# Changing a nanobody against a DUF3368 protein

The target is a DUF3368 domain-containing protein from Bacteroidota, possibly just one domain of it: MPDQEKQIEQIDWIKVKAPQDQGMIVQLLEKIGLGEAESIVLAMEEQAKYLIIDEYKGRMIADSYGIKIVGILGVLIQAKQKGAISAAKPHIDQLIEIGFRLDKKLIERVLKGLGEL

The starting nanobody, numbered sequentially along its chain: QVQLQESGGGLVQPGGSLRLSCTASESIDSLQSVGWYRQISGKERELVARIIMRRGKTDYSDSVKGRFTITRDNTKNTVYLQMNSLKRGDTAVYYCNALKSGYFFTEEIWGQGTQVTVSS

Co-folded model of the target and the binder:
């Protein structure tokens, strides 16, 4: 955990920030984990275009604040649609290789919708 | 797909008023948010006002606070933007915008736009 945070801070296209509104974080902690709570508060403070979030309760709470959300597969769908990647399948395969557990039928639906099946 | 239809734009003198309407093709209660952005010639599209449906919260840009009011009528699936004390700087194409929750990502829907011109 600490080593990953240190490595992330060294990546030049990633900025690490802490949210300021501690009162709102405390309120959200009654419903969701600290990481999700901090991410939601930071997204509002920074007027983020999207919040990347997969945890169900956190997604519903972010949605209720008018935050645009995206899950990990959604990131790949949008990246292909915007031309940032030519195919989603290689990236899905990489996620599986590093230990992400993704529903096989959901993967098939995504790939079929993208024309990669 | 949700469709958005704007109306109410037009030509108005400085200090005048207009009311924009945005009607959705499905219940606005099912949407995450509905509101307006505007594009002033030569500039990026910017938020004007929106309603976050689940919380009933309204957001306004600083440039329109106190002059514009956003409201909704669920029975007509319509969101209104009352624009008072209009200035020449409010001249823009006004676009209705909606957010709809999706399984993979939040979907964003735009209307075709309606011109508002503030001119004497």
């Amino acid at each position: 955990m600490p080593d990953q945070e240190k490595q992330i801070e060294q990546i030049d296209w990633i900025k690490v920030k802490a949210p300021q509104d501690q009162g709102m974080i405390v309120q959200l902690l009654e419903k969701i984990g600290l990481g999700e709570a901090e991410s939601i508060v930071l997204a509002m403070e920074e007027q983020a275009k999207y919040l990347i979030i997969d945890e169900y309760k956190g997604r519903m709470i972010a949605d209720s604040y008018g935050i645009k959300i995206v899950g990990i597969l959604g990131v790949l769908i949008q990246a292909k649609q915007k031309g940032a990647i030519s195919a989603a399948k290689p990236h899905i395969d990489q996620l599986i290789e590093i230990g992400f557990r993704l529903d096989k039928k959901l993967i098939e639906r995504v790939l079929k919708g993208l024309g990669e099946l | 797909q949700v469709q958005l239809q704007e109306s109410g734009g037009g030509l108005v003198q400085p200090g005048g008023s207009l009311r924009l309407s945005c009607t959705a093709s499905e219940s606005i209660d099912s949407l995450q948010s509905v509101g307006w952005y505007r594009q002033i010639s030569g500039k990026e599209r910017e938020l004007v006002a929106r309603i976050i449906m689940r919380r009933g919260k309204t957001d306004y840009s600083d440039s329109v606070k106190g002059r514009f009011t956003i409201t909704r009528d669920n029975t007509k699936n319509t969101v209104y933007l009352q624009m008072n004390s209009l200035k020449r700087g409010d001249t823009a194409v006004y676009y209705c915008n909606a957010l709809k929750s999706g399984y993979f990502f939040t979907e964003e829907i735009w209307g075709q736009g309606t011109q508002v011109t503030v001119s004497s």

All structures and changes in binding here are computed, not measured.

## Round 1: p.Gly102Gln/p.Thr106Leu

Carrying p.Gly102Gln/p.Thr106Leu, the binder is predicted to bind far worse than the reference, which is the best design so far and here the starting one. In the binder's CDR3, Gly102 only grazes target Arg59, while Thr106 rests against target Lys68 and hydrogen-bonds to the Ile69 backbone through both its main chain and side chain. Leucine lacks the hydroxyl for that, but the variant cannot be placed reliably, and neither change can be singled out.

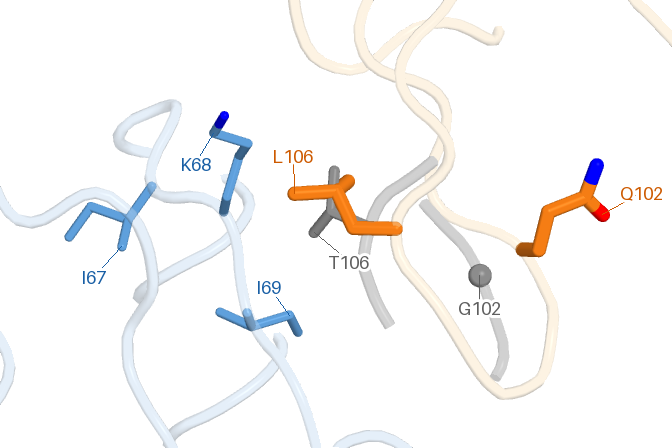
Binder p.Gly102Gln/p.Thr106Leu laid onto the reference pose by target Ile67, Lys68 and Ile69, with old side chains gray, new ones orange and target residues blue. The close-ups each come from a single predicted structure, whose polar contacts are dashed; the text counts only contacts that most of the models share.

## Round 2: p.Ile52Thr/p.Arg54Ala

The predicted verdict on p.Ile52Thr/p.Arg54Ala is greatly reduced binding. In CDR2, Ile52 lies against target Tyr65 and Gly66, and Arg54 against Ser64, at the end of a helix. No dependable pose emerges with the smaller side chains, perhaps because they cover too little of this surface.

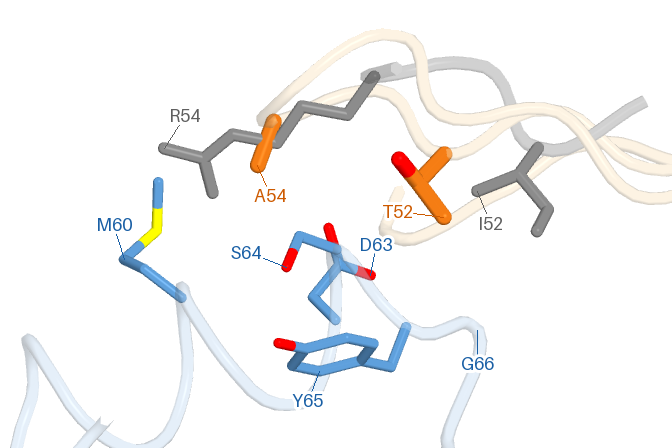
Binder p.Ile52Thr/p.Arg54Ala near target Asp63, Ser64, Tyr65 and Gly66.

## Round 3: p.Phe104Tyr/p.Glu108Asp

The computed effect of p.Phe104Tyr/p.Glu108Asp is about neutral, so the reference stays. CDR3's Phe104 sits in a hydrophobic patch of target Leu73, Ile77, Leu106 and Val110, with a main-chain hydrogen bond to Gly71. Tyrosine gives up only Leu73. Further along the loop, the shorter Asp108 keeps glutamate's salt bridge to target Lys68.

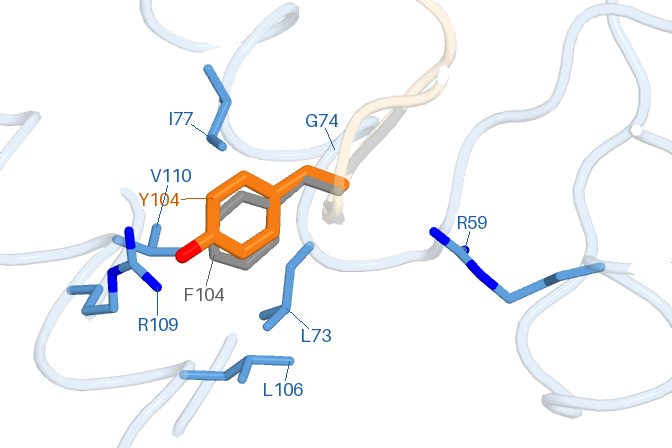
Binder p.Phe104Tyr with target Leu73, Ile77, Leu106 and Val110.

## Round 4: p.Arg50Ser

Against the target, p.Arg50Ser makes for a worse binder in the prediction. CDR2's Arg50 donates a hydrogen bond to the backbone of target Gly66. Serine makes no lasting contact, probably because it is too short to reach.

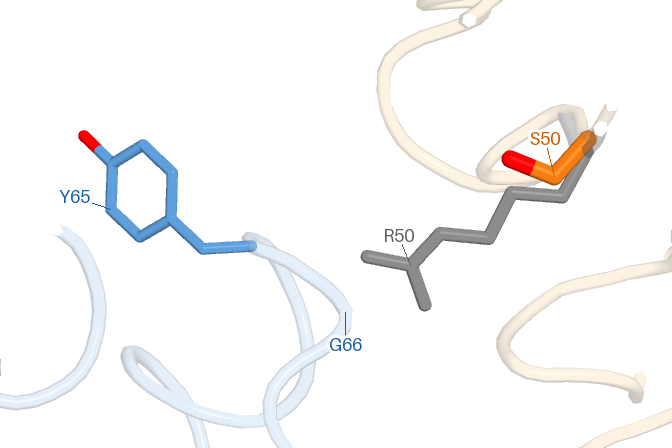
Binder p.Arg50Ser beside target Tyr65 and Gly66.

## Round 5: p.Phe104Val

When p.Phe104Val is introduced, predicted binding is essentially unchanged, and the reference stands. Valine keeps target Gly71, Leu73 and Leu106 but loses Ile77 and Val110. Binder Arg54 also gains a salt bridge to target Asp63, which may offset the loss.

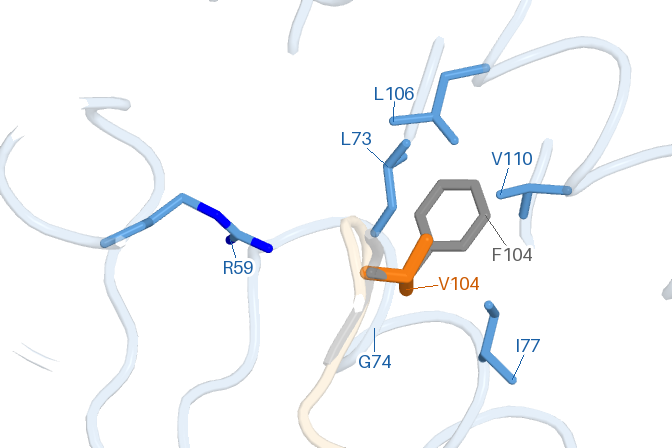
Binder p.Phe104Val with target Leu73, Ile77, Leu106 and Val110.

## Round 6: p.Gly102Ser/p.Glu108Tyr

With p.Gly102Ser/p.Glu108Tyr, the binder is expected to be severely impaired. The pair adds a side chain at CDR3's glycine and removes the charge that pairs with target Lys68. Either could be responsible, and the variant's position on the target is too uncertain to show new contacts.

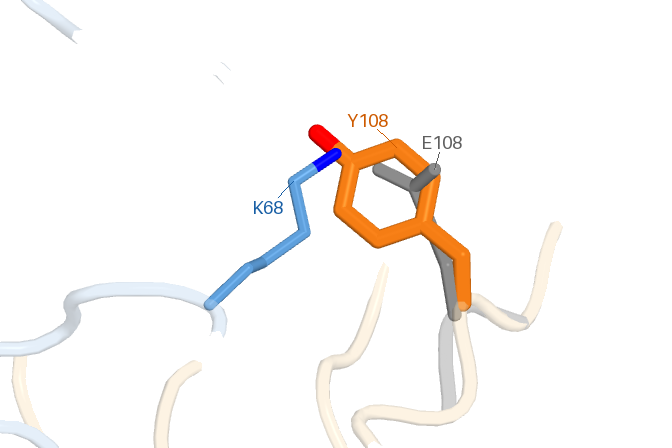
Binder p.Glu108Tyr laid onto the reference pose by target Lys68.

## Round 7: p.Phe104Leu

For p.Phe104Leu, the modelled verdict is reduced binding. Leucine holds target Gly71, Leu106 and Val110 but loses both Leu73 and Ile77. Tyrosine and valine each keep one of those two, so some contact with that helix may be what counts.

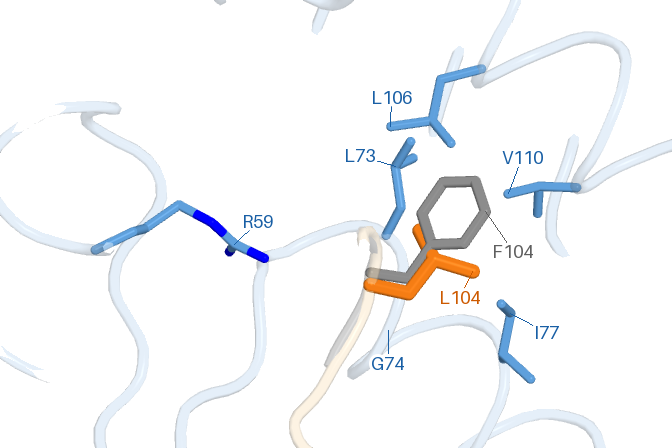
Binder p.Phe104Leu with target Leu73, Ile77, Leu106 and Val110.

## Round 8: p.Gln32Lys

The effect of p.Gln32Lys on predicted binding is a large reduction. CDR1's Gln32 nestles against target Asp63 and Gly66, hydrogen-bonding to the Asp63 side chain and the backbones of Asp63 and Ile67. Lysine might seem a natural partner for aspartate, yet it yields no trustworthy pose. The site seems to need the shape of an amide, which can both donate and accept hydrogen bonds.

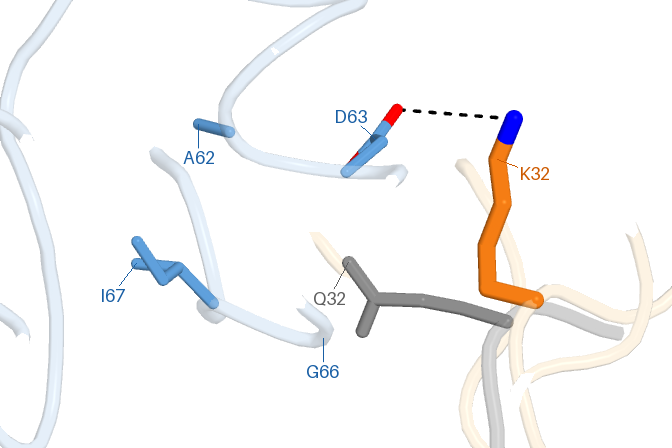
Binder p.Gln32Lys near target Asp63, Gly66 and Ile67.

## Round 9: p.Arg50Tyr

The change p.Arg50Tyr makes for a much worse predicted binder, with no settled placement on the target. A rigid ring probably cannot reproduce arginine's long, flexible reach to the backbone of target Gly66. It may also crowd the site, which would explain why it fares worse than serine.

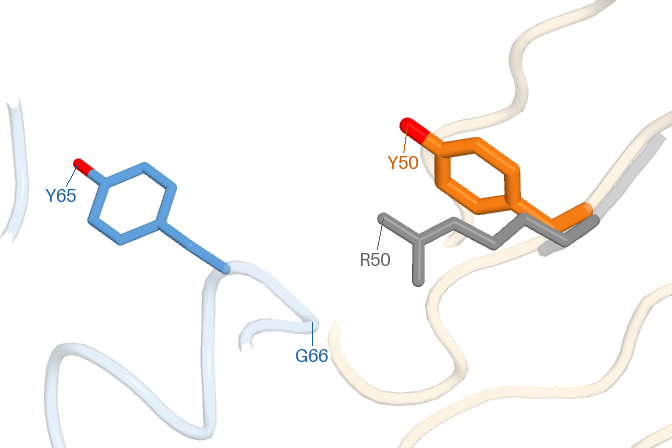
Binder p.Arg50Tyr laid onto the reference pose by target Tyr65 and Gly66.

## Round 10: p.Gly102Leu

When p.Gly102Leu enters the reference, computed binding weakens sharply and the pose becomes unreliable. Gly102's faint contact with target Arg59 does not explain this. Every variant replacing this glycine fares badly, here with no second change, so CDR3 may need a backbone shape that glycine adopts most easily.

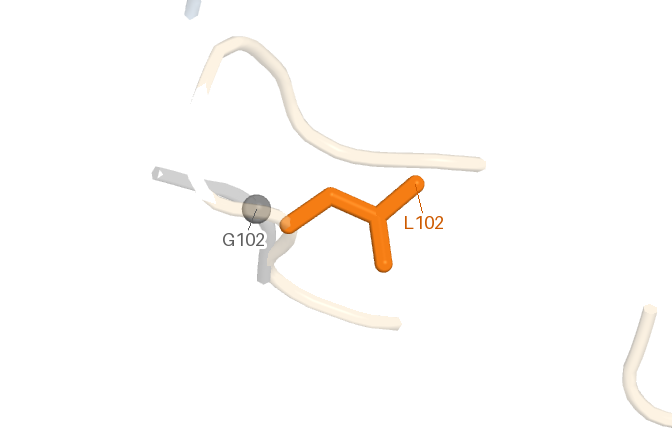
Binder p.Gly102Leu, with no target residue close enough to be drawn.

## Round 11: p.Phe105Leu

Carrying p.Phe105Leu, the binder is predicted to bind about as well as the reference, which is retained. At this CDR3 position, leucine leans on target Val70 and Gln78 just as phenylalanine does. Hydrophobic bulk appears sufficient without a ring.

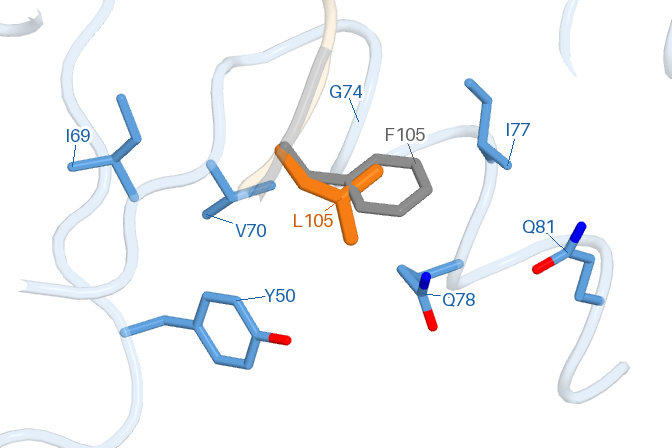
Binder p.Phe105Leu near target Val70, Gly74 and Gln78.

## Round 12: p.Ile52Phe

The verdict on p.Ile52Phe is weaker predicted binding. Phenylalanine keeps target Gly66 but loses Tyr65, and binder Arg55 no longer rests against target Ser64. A new salt bridge from binder Arg54 to target Asp63 does not make up the difference. The ring may disturb how CDR2 sits over the helix end.

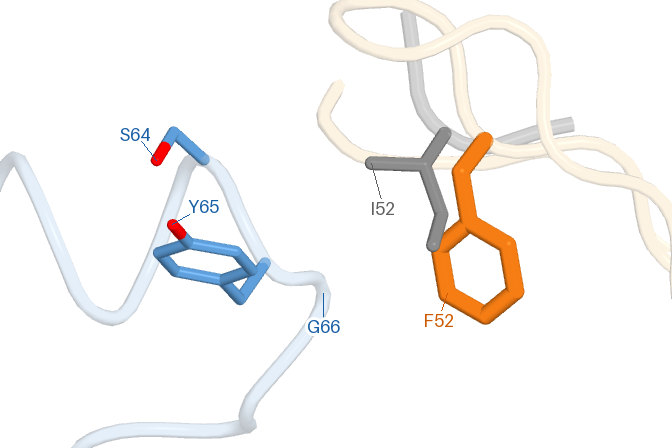
Binder p.Ile52Phe by target Ser64, Tyr65 and Gly66.

## Round 13: p.Gln32Ile/p.Thr106Gln

The modelled effect of p.Gln32Ile/p.Thr106Gln is a steep drop in binding, without a credible pose. Isoleucine cannot form Gln32's side-chain hydrogen bonds to target Asp63 and Ile67. Glutamine at binder position 106 is polar, but may be too long to replace threonine at the target's Ile69 backbone. The two effects cannot be separated.

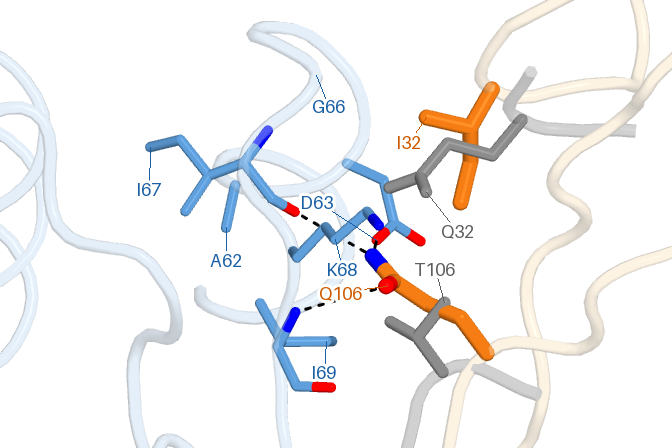
Binder p.Gln32Ile/p.Thr106Gln near target Asp63, Gly66, Ile67, Lys68 and Ile69.

## Round 14: p.Ser101Thr

Against the target, p.Ser101Thr makes for a better predicted binder, which becomes the reference. CDR3's Ser101 hydrogen-bonds to target Asp63. Threonine keeps that bond and also fits snugly against Asp63 and Ile69, probably thanks to its extra methyl group. The gain comes even though binder Gln32 loses its bond to the Asp63 backbone.

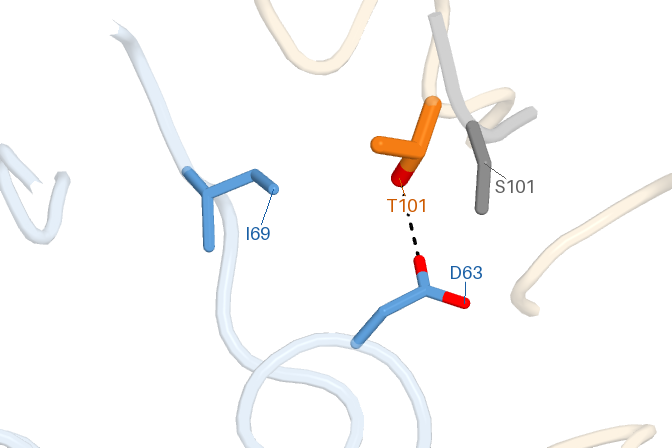
Binder p.Ser101Thr with target Asp63 and Ile69.

## Round 15: p.Lys57Thr/p.Glu108Asp

When p.Lys57Thr/p.Glu108Asp is added to the reference, predicted binding improves, and both changes are carried forward alongside Thr101. CDR2 position 57 has no persistent target contact as lysine or threonine, and Asp108 preserves the salt bridge to target Lys68. The contacts do not explain the gain, and neither change is tested alone.

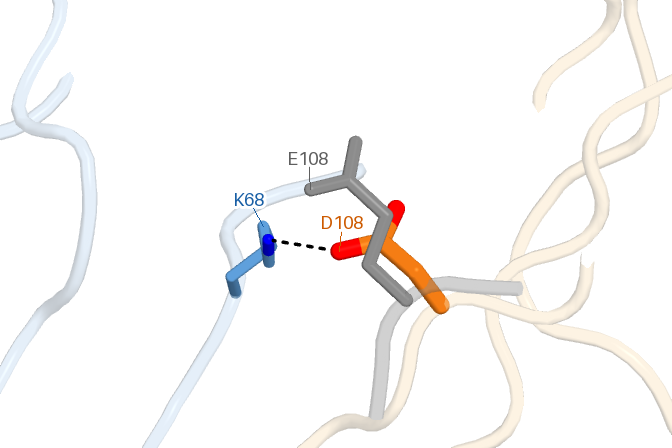
Binder p.Glu108Asp beside target Lys68.

## Round 16: p.Gln32His/p.Arg55Val

With p.Gln32His/p.Arg55Val, computed binding falls far below the updated reference, and no convincing pose is found. CDR2's Arg55 lies along target Ser64 and Tyr65, hydrogen-bonding to both side chains and the Ser64 backbone, which valine's side chain cannot do. Histidine may also mimic Gln32 poorly at target Asp63 and Ile67, so either change could be the cause.

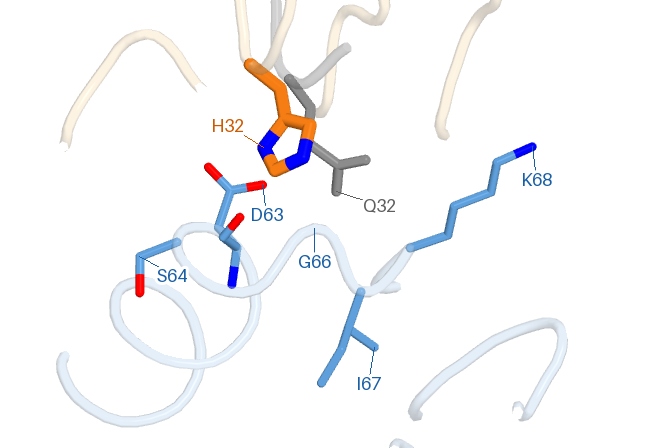
Binder p.Gln32His near target Asp63, Gly66 and Ile67.

## Round 17: p.Arg54Gly

The predicted verdict on p.Arg54Gly is much weaker binding, with an uncertain placement. Glycine removes the side chain resting on target Ser64 and may loosen CDR2. Together with the alanine variant in round 2, this suggests that Arg54 matters more than its modest contact implies.

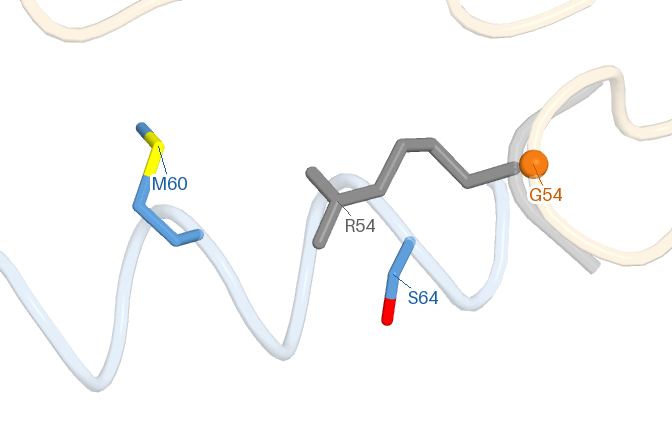
Binder p.Arg54Gly laid onto the reference pose by target Met60 and Ser64.

## Round 18: p.Thr101Asn

Judged against the reference, the computed effect of p.Thr101Asn is a reduction in binding. Asparagine still hydrogen-bonds to target Asp63 but loses the close fit against Asp63 and Ile69. Serine lacks that fit too, which points to packing as threonine's advantage.

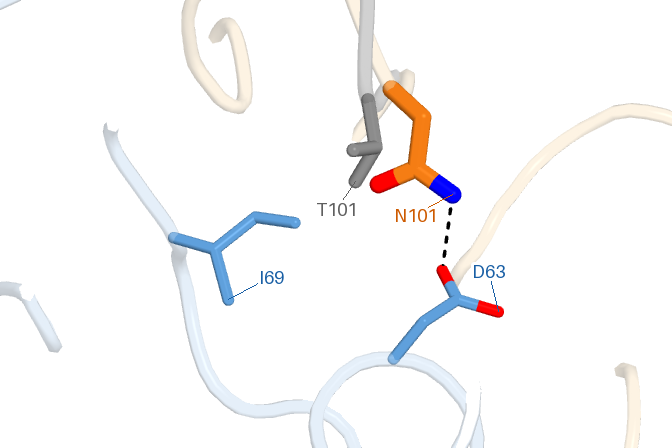
Binder p.Thr101Asn with target Asp63 and Ile69.

## The final design

The best design is the round 15 reference, p.Lys57Thr/p.Ser101Thr/p.Glu108Asp. It is predicted to bind far better than the start, with moderate confidence in the modelled interface.

Its sequence: QVQLQESGGGLVQPGGSLRLSCTASESIDSLQSVGWYRQISGKERELVARIIMRRGTTDYSDSVKGRFTITRDNTKNTVYLQMNSLKRGDTAVYYCNALKTGYFFTEDIWGQGTQVTVSS

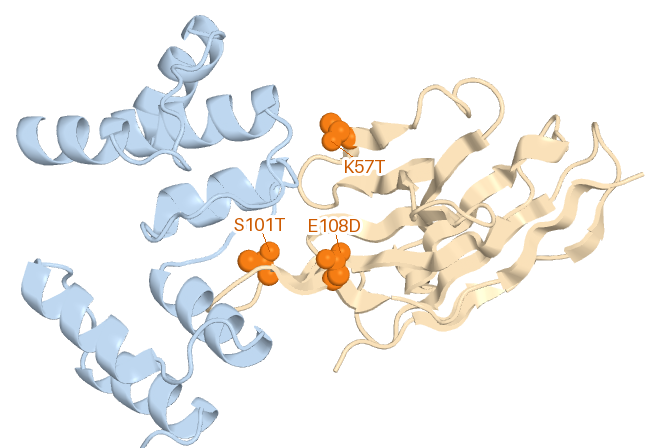
The final complex, with the target pale blue, the binder pale orange and side chains that differ from the start as orange spheres.

## What this target wants

Around target Asp63 to Gly66, the predictions favor specific polar partners on the binder: glutamine at 32, arginine at 50 and 54, and threonine at 101, which both hydrogen-bonds and packs. They also favor isoleucine at 52 over phenylalanine. Binder Arg55 and Thr106 hydrogen-bond to this helix end and the following loop and look worth keeping, although neither is changed alone.

Binder position 108 appears to suit either acid opposite target Lys68. The hydrophobic contacts are more forgiving in the models: binder position 105 accepts phenylalanine or leucine, and 104 accepts phenylalanine, valine or apparently tyrosine, each of which reaches target Leu73 or Ile77.

The predictions argue against leucine at binder position 104, replacing Gly102 or Gln32, shortening the CDR2 arginines, and putting an aromatic ring at 50 or 52.